User: A leucine on one strand of my target, a lipid/polyisoprenoid-binding YceI-like domain-containing protein, meets all three CDR loops of a designed nanobody.

Target: MFLGIVAAAFLTTSCEKVKDLTSFSVSLPSPEHQFTLDSADYALKSIASETLFTYQHITVNIDSILNAHGVSSATITNGNITNVVVTILLPEDKNFDWLGSARLVAGTDLQTLSAGTQIARTGTIAPGSISVSLILDNAAITNLINNNNFYLGLYGTLLGPLPASQLTLSLNSTLVFTISPLGN

Starting nanobody: QVQLQESGGGLVQAGGSLRLSCAASGTDFIILPAGWYRQAPGKEREFVAAIIRSGTTDYADSVKGRFTISRDNAKNTVYLQMNSLKPEDTAVYYCAVRVISPPTNRVSHYWGQGTQVTVSS

Structure prediction before any mutation:
């Protein structure tokens, strides 16, 4: 809980320096998103074909964040998603050797999500990996954050059949943006 | 850093029951899958049971129907209820977890020190 008096107490420099001092970064770890891939769903798919593994609907309560910092209005800049990690949870003895590639995409419409803003992609996947950190494309998603409503989709390709009848995985990420209060 | 503390092992007669507990402590971690493994003298460590945060479980065939894994996410604690124990269940039992540490989302593995379970005939 932060009071607006605390923010005002730090506004002792020039207007331009005060604006820079009152801007702050927000880092919101996503809740773990668990999902399942069933081998029956991939039995007839071409190995080279990209398919949607999972999607997640993201909402950001901007007003709550502003209120917690004693801010009534602000601009949002530098929106992106970082620290994207995909992990196999079950079965305990499986790894990502079947995975060709994956990419994370952001957009406002599920039907066109595959053509949305690419956030991250797999690089080289070391043999035997049970978690994969995706390489960030550093694409700005500030407009999606300002709309407070967007989808993340994880698309991928397979090098071969799934290694089990069912794989349970997690997708974790961190949403980052800068809040710059309007008016000092 | 996450530390694991197993408890609940001991000596029990065949047909008896034990409940193992594994409490995780540390800062800024979320347990993804958690499980129990065991190692009898002269044998390799083997999988016993696993559970993920949503509650889905997996068991080795040798313990299905006799052992039940569960977890309390608020307490960061994993349990193994072992019923109808047999002498062949005698082993050191290890708790193992994979955790994720927001906001970096680094994934790490941790193992407990082990707790002895001895089932007498």
């Amino acid at each position: 809980m932060f009071l607006g008096i605390v923010a005002a107490a730090f506004l002792t420099t020039s207007c331009e320096k005060v604006k820079d001092l009152t801007s702050f970064s927000v880092s919101l770890p996503s809740p773990e998103h668990q999902f399942t891939l069933d081998s029956a769903d991939y039995a007839l798919k071409s190995i080279a074909s990209e398919t949607l593994f999972t999607y997640q609907h993201i909402t950001v309560n901007i007003d709550s964040i502003l209120n917690a910092h004693g801010v009534s209005s602000a601009t949002i800049t530098n929106g992106n998603i970082t620290n994207v990690v995909v992990t196999i949870l079950l079965p305990e003895d499986k790894n990502f050797d079947w995975l060709g590639s994956a990419r994370l995409v952001a957009g406002t419409d599920l039907q066109t999500l595959s053509a949305g803003t690419q956030i991250a992609r797999t690089g080289t996947i070391a043999p035997g990996s049970i978690s994969v950190s995706l390489i960030l494309d550093n694409a700005a998603i500030t407009n999606l954050i300002n709309n407070n409503n967007f989808y993340l989709g994880l698309y991928g390709t397979l090098l071969g059949p799934l290694p089990a009848s069912q794989l349970t995985l997690s997708l974790n990420s961190t949403l980052v943006f800068t809040i710059s209060p309007l008016g000092n | 850093q996450v530390q694991l503390q197993e408890s609940g092992g001991g000596l029990v007669q065949a047909g008896g029951s034990l409940r193992l507990s594994c409490a995780a402590s540390g800062t800024d971690f979320i347990i993804l899958p958690a499980g129990w493994y065991r190692q009898a003298p002269g044998k390799e460590r083997e999988f016993v049971a696993a559970i993920i945060r949503s509650g889905t479980t997996d068991y080795a065939d040798s313990v299905k129907g006799r052992f039940t894994i569960s977890r309390d996410n608020a307490k960061n604690t994993v349990y193994l209820q072992m019923n109808s124990l047999k002498p062949e269940d005698t082993a050191v039992y290890y708790c193992a977890v994979r955790v994720i540490s927001p906001p970096t989302n680094r994934v790490s593995h941790y193992w407990g020190q082990g707790t002895q379970v001895t089932v007498s005939s």

How should I read the comparisons between variants?

Advisor: All structures and binding effects here are computed predictions, with no experimental measurement behind them. Each variant is compared with the parent sequence, the best design up to that point. Numbering is sequential along each chain rather than by an antibody scheme, which makes your leucine target Leu89.

User: What do I100H and P103S do in CDR3?

Advisor: They are predicted to diminish binding greatly. In the parent sequence, Ile100 rests against target Asn172, and the Pro103 backbone hydrogen-bonds to target Asn83 and Thr174. The variant has no reliable bound model, so neither substitution can be singled out.

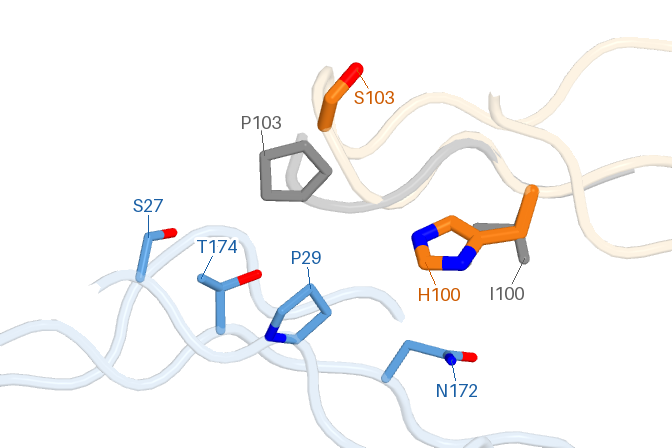
P103S and I100H are overlaid on the parent pose, with old side chains gray, new ones orange, and target residues, including Pro29, Asn172 and Thr174, blue. Only one of the repeated predictions is pictured each time, with dashes for its possible hydrogen bonds; the description keeps to bonds found in a majority of the models.

User: What about P33V in CDR1 with S101N in CDR3?

Advisor: The predicted effect is strongly positive, and this becomes the parent sequence. The contacts do not explain the gain. Binder Val33 only grazes target Leu89, where proline packed, and position 101 has no lasting contact before or after. Binder Arg98 even loses its hydrogen bond to the Leu89 backbone.

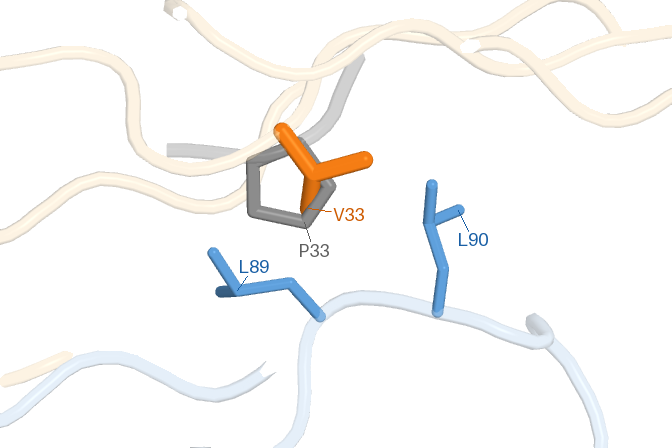
P33V is shown beside target Leu89 and Leu90.

User: How do R53S, T56E and N105Y fare?

Advisor: Predicted binding diminishes sharply. In CDR2, Ser53 trades a salt bridge with target Glu32 for hydrogen bonds to Glu32 and Gln34, while Glu56 adds one to target Thr168. In CDR3, Tyr105 covers more surface but loses asparagine's hydrogen bond to the target Asn83 backbone, and Ile100 leaves target Asn172. The added contacts apparently fail to offset the losses.

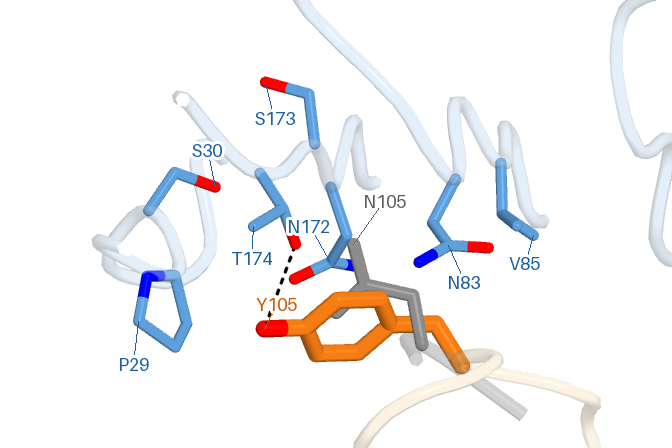
N105Y appears among target Asn83, Val85, Asn172, Ser173 and Thr174.

User: And R53K, N105G and V107L?

Advisor: The predicted effect is very negative, with no dependable placement of the nanobody. Glycine removes the side chain that bonds to target Asn83 and Thr174, a plausible cause. However, lysine could also alter the salt bridge to target Glu32, and leucine enlarges a residue lying near target Val85, Thr87 and Ser131.

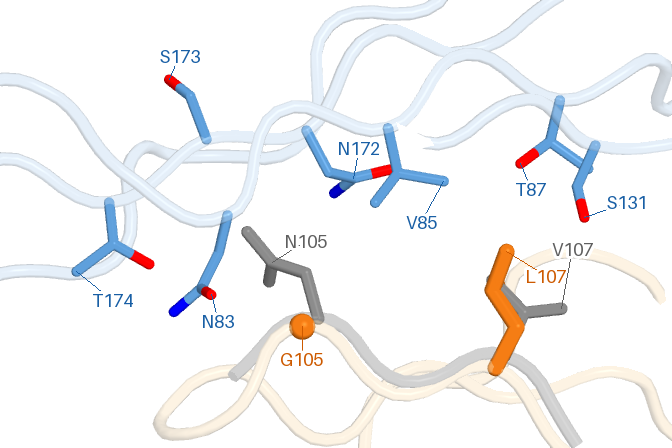
N105G and V107L are drawn with target Asn83, Val85, Thr87 and Ser131.

User: What happens with L32I, V33Y and T57Y?

Advisor: This set is predicted to diminish binding. Binder Ile32 keeps target Leu89 but exchanges Thr87 for Glu32. Binder Tyr33 lies more fully against Leu89, Tyr57 still only skims target Leu90, and binder Ser54 gains a backbone hydrogen bond to target Gln34. These changes offer no clear reason for the decline.

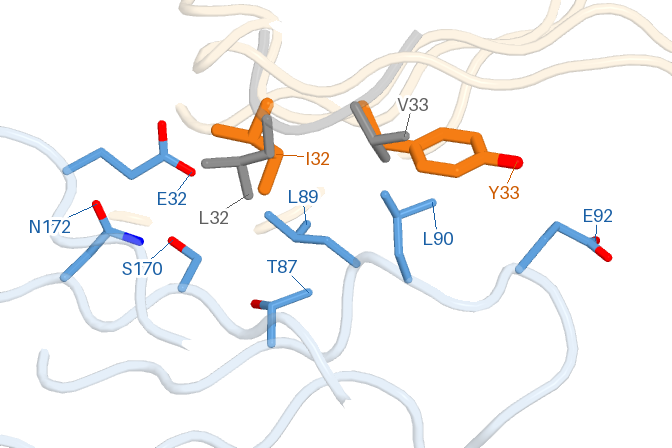
L32I and V33Y are shown near target Glu32, Thr87 and Leu89.

User: What does N105D do alone?

Advisor: It is predicted to diminish binding greatly, and no trustworthy complex emerges. Aspartate has nearly the shape of asparagine, but it is charged and lacks the amide that donates hydrogen bonds. The bond to the target Asn83 backbone probably needs that donor.

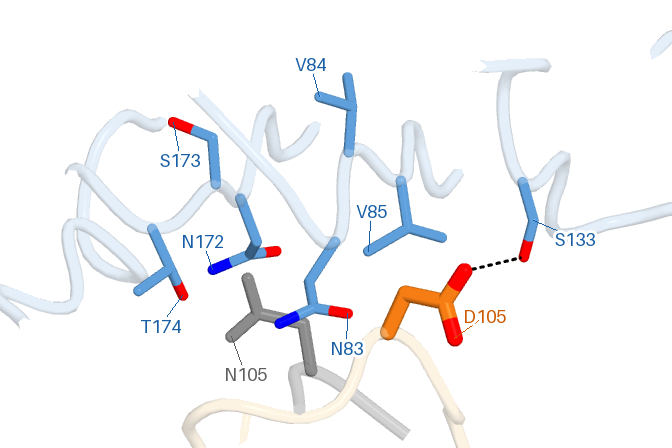
N105D is shown with target Asn83, Val85 and Thr174.

User: And I52L with N105T?

Advisor: The predicted effect is strongly negative, leaving the binding mode uncertain. Binder Ile52 sits against target Leu89 and Leu90, where different branching might fit less well. Threonine can donate a hydrogen bond but may be too short to reach target Asn83.

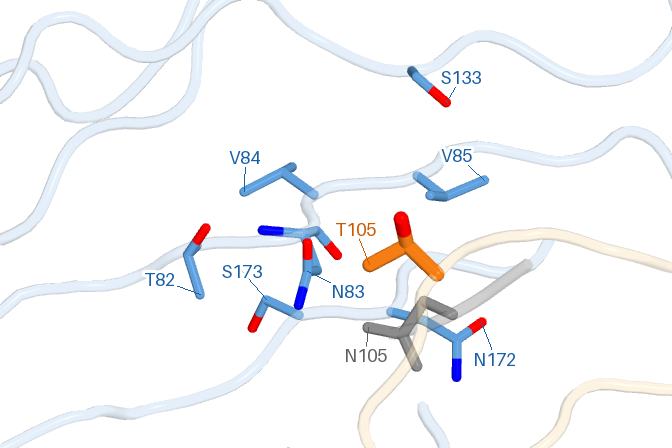
N105T is overlaid on the parent pose near target Asn83, Val85 and Asn172.

User: What about S54D in CDR2?

Advisor: It is predicted to boost binding and joins the parent sequence. Both serine and aspartate only brush target Gln34 in this comparison, so although the gain belongs to this substitution, the contacts leave it unexplained.

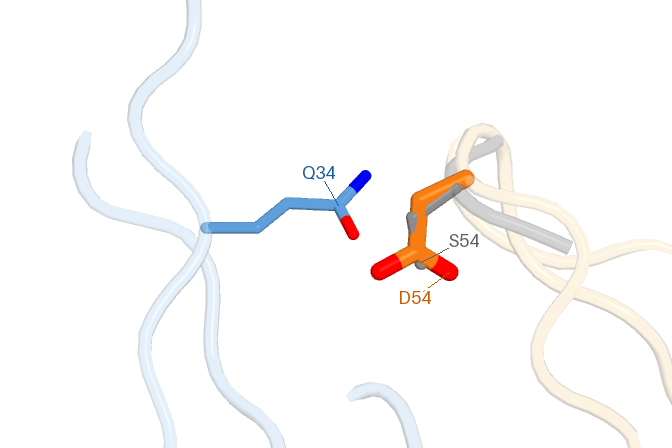
S54D appears beside target Gln34.

User: How do N105L and V107T compare?

Advisor: They diminish predicted binding by a wide margin, and the model settles on no reliable arrangement. Leucine cannot reproduce the hydrogen bonds from binder Asn105 to target Asn83 and Thr174. Threonine also puts a hydroxyl where valine rests on target Ser131.

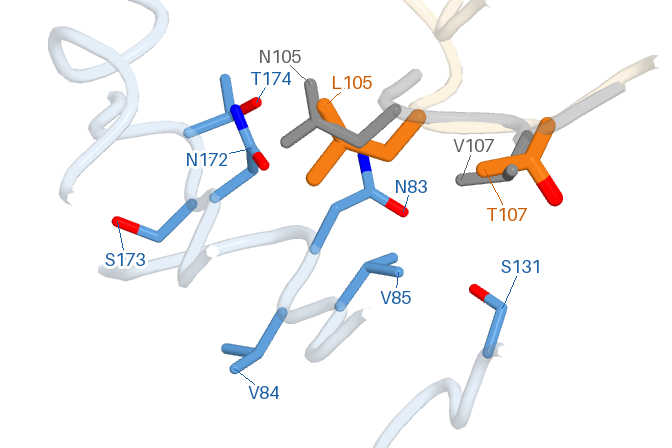
N105L and V107T are drawn with target Asn83, Val85, Ser131 and Thr174.

User: What follows from I52R, D58E and V107I?

Advisor: The predicted effect is heavily negative, without a credible pose to inspect. Arginine brings charge to the greasy patch of target Leu89 and Leu90, which may be costly. That is inseparable here from lengthening binder Asp58, near target Pro91 and Glu92, and binder Val107, against target Ser131.

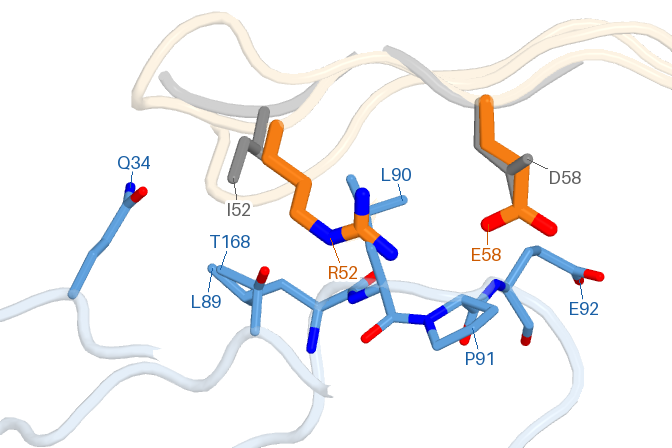
I52R and D58E are overlaid on the parent pose beside target Leu89, Leu90, Pro91 and Glu92.

User: What about I100R, P103Y and H109R, all in CDR3?

Advisor: Together they are predicted to boost binding, and all are carried forward. Binder Arg109 forms a salt bridge with target Glu92, where histidine had no stable partner. Binder Arg100 still meets target Asn172, and Tyr103 keeps the backbone bond to target Asn83 but not Thr174. Some packing against target Pro29, Glu32 and Thr87 disappears. The new charge pair may outweigh those losses, though no variant isolates it.

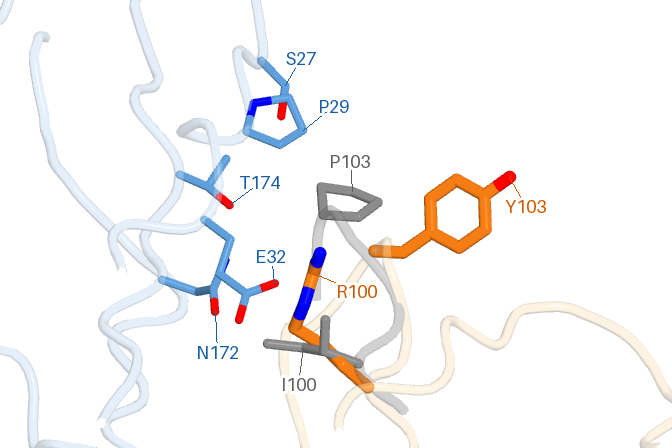
P103Y and I100R are shown near target Pro29, Asn172 and Thr174.

User: And L32T with P102D?

Advisor: The predicted effect is negative. The smaller binder Thr32 hardly reaches target Leu89, Asp102 loses proline's faint contact with target Pro29, and binder Asn105 stops packing against target Asn83. Looser packing is a reasonable explanation.

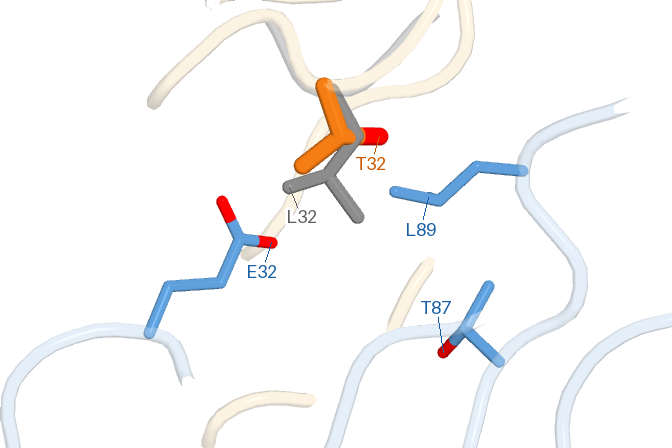
L32T appears with target Glu32, Thr87 and Leu89.

User: What do L32K and N105L do?

Advisor: The pair is predicted to diminish binding. Binder Lys32 keeps target Leu89 and gains a salt bridge to Glu32 and hydrogen bonds to Ser170 and Asn172. Yet binder Leu105 and Tyr103 both lack the parent's hydrogen bonds to target Asn83, which may matter more.

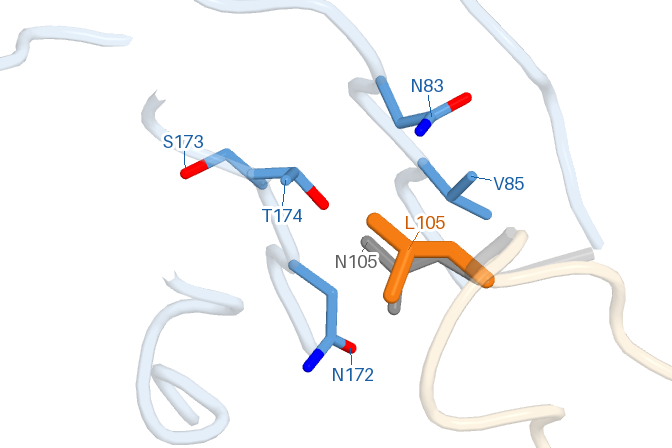
N105L is drawn among target Asn83, Val85, Asn172 and Ser173.

User: How about R98Y with T104V?

Advisor: Predicted binding diminishes steeply, and the pose becomes unreliable. Binder Arg98 hydrogen-bonds to the backbone of target Ile88 and Leu89 and pairs with Glu92, a combination tyrosine cannot supply. Binder Thr104 has only light contact with target Asn83 and Val85, but its replacement could still affect the loop.

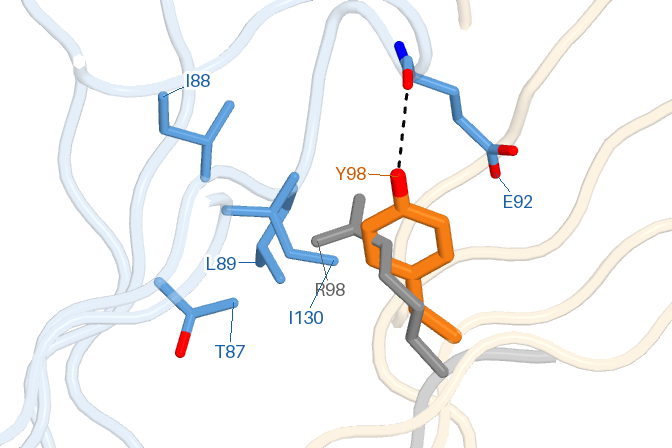
R98Y is shown beside target Ile88, Leu89 and Glu92.

User: And R98Y with R53S and D54S?

Advisor: The predicted effect is about neutral, so the parent sequence stays. Binder Ser53 hydrogen-bonds to target Glu32 in place of the salt bridge, and Ser54 bonds to target Gln34, as Asp54 does in the current parent. Binder Tyr98 gives up arginine's polar contacts and leans on target Ile130. Arg98 thus seems replaceable in some settings, and its lost contacts alone cannot explain the previous result.

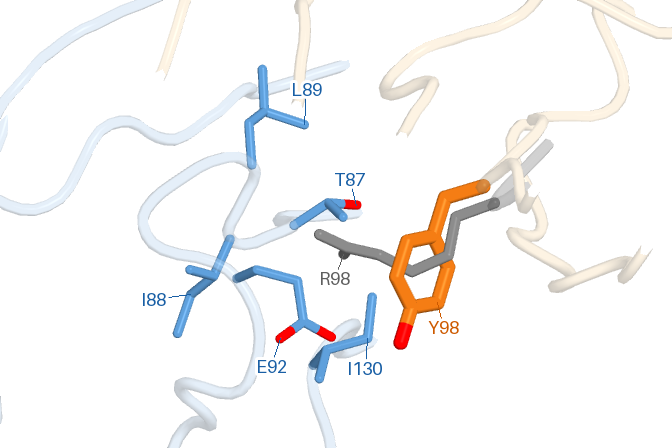
R98Y appears with target Ile88, Leu89, Glu92 and Ile130.

User: Which design comes out best overall?

Advisor: The one carrying P33V, S54D, I100R, S101N, P103Y and H109R. Its interface is modelled with confidence, and it is predicted to bind far better than the start.

Final nanobody: QVQLQESGGGLVQAGGSLRLSCAASGTDFIILVAGWYRQAPGKEREFVAAIIRDGTTDYADSVKGRFTISRDNAKNTVYLQMNSLKPEDTAVYYCAVRVRNPYTNRVSRYWGQGTQVTVSS

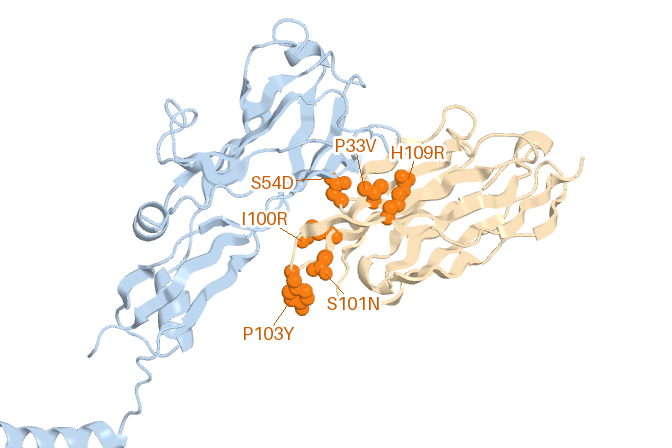
The whole final complex shows the target in pale blue and the binder in pale orange, with side chains that differ from the start as orange spheres.

User: What does this target want from a binder?

Advisor: The predictions favor aliphatic side chains at binder positions 32, 33 and 52, around target Leu89 and Leu90. They also favor asparagine at binder position 105, bonding to the target Asn83 backbone, with the binder's backbone at 103 engaging the same residue. Every variant replacing Asn105 fares worse, although only N105D tests it alone.

Around these contacts, the favored design pairs binder Arg53 with target Glu32, binder Arg98 and Arg109 with target Glu92, and binder Asp54 with target Gln34. Positions 53, 54 and 98 tolerate at least one joint replacement.

The predictions argue against losing the amide at 105 and, more tentatively, against charge at 52 or a small polar residue at 32. Extra contacts elsewhere do not appear to repay lost hydrogen bonds to target Asn83.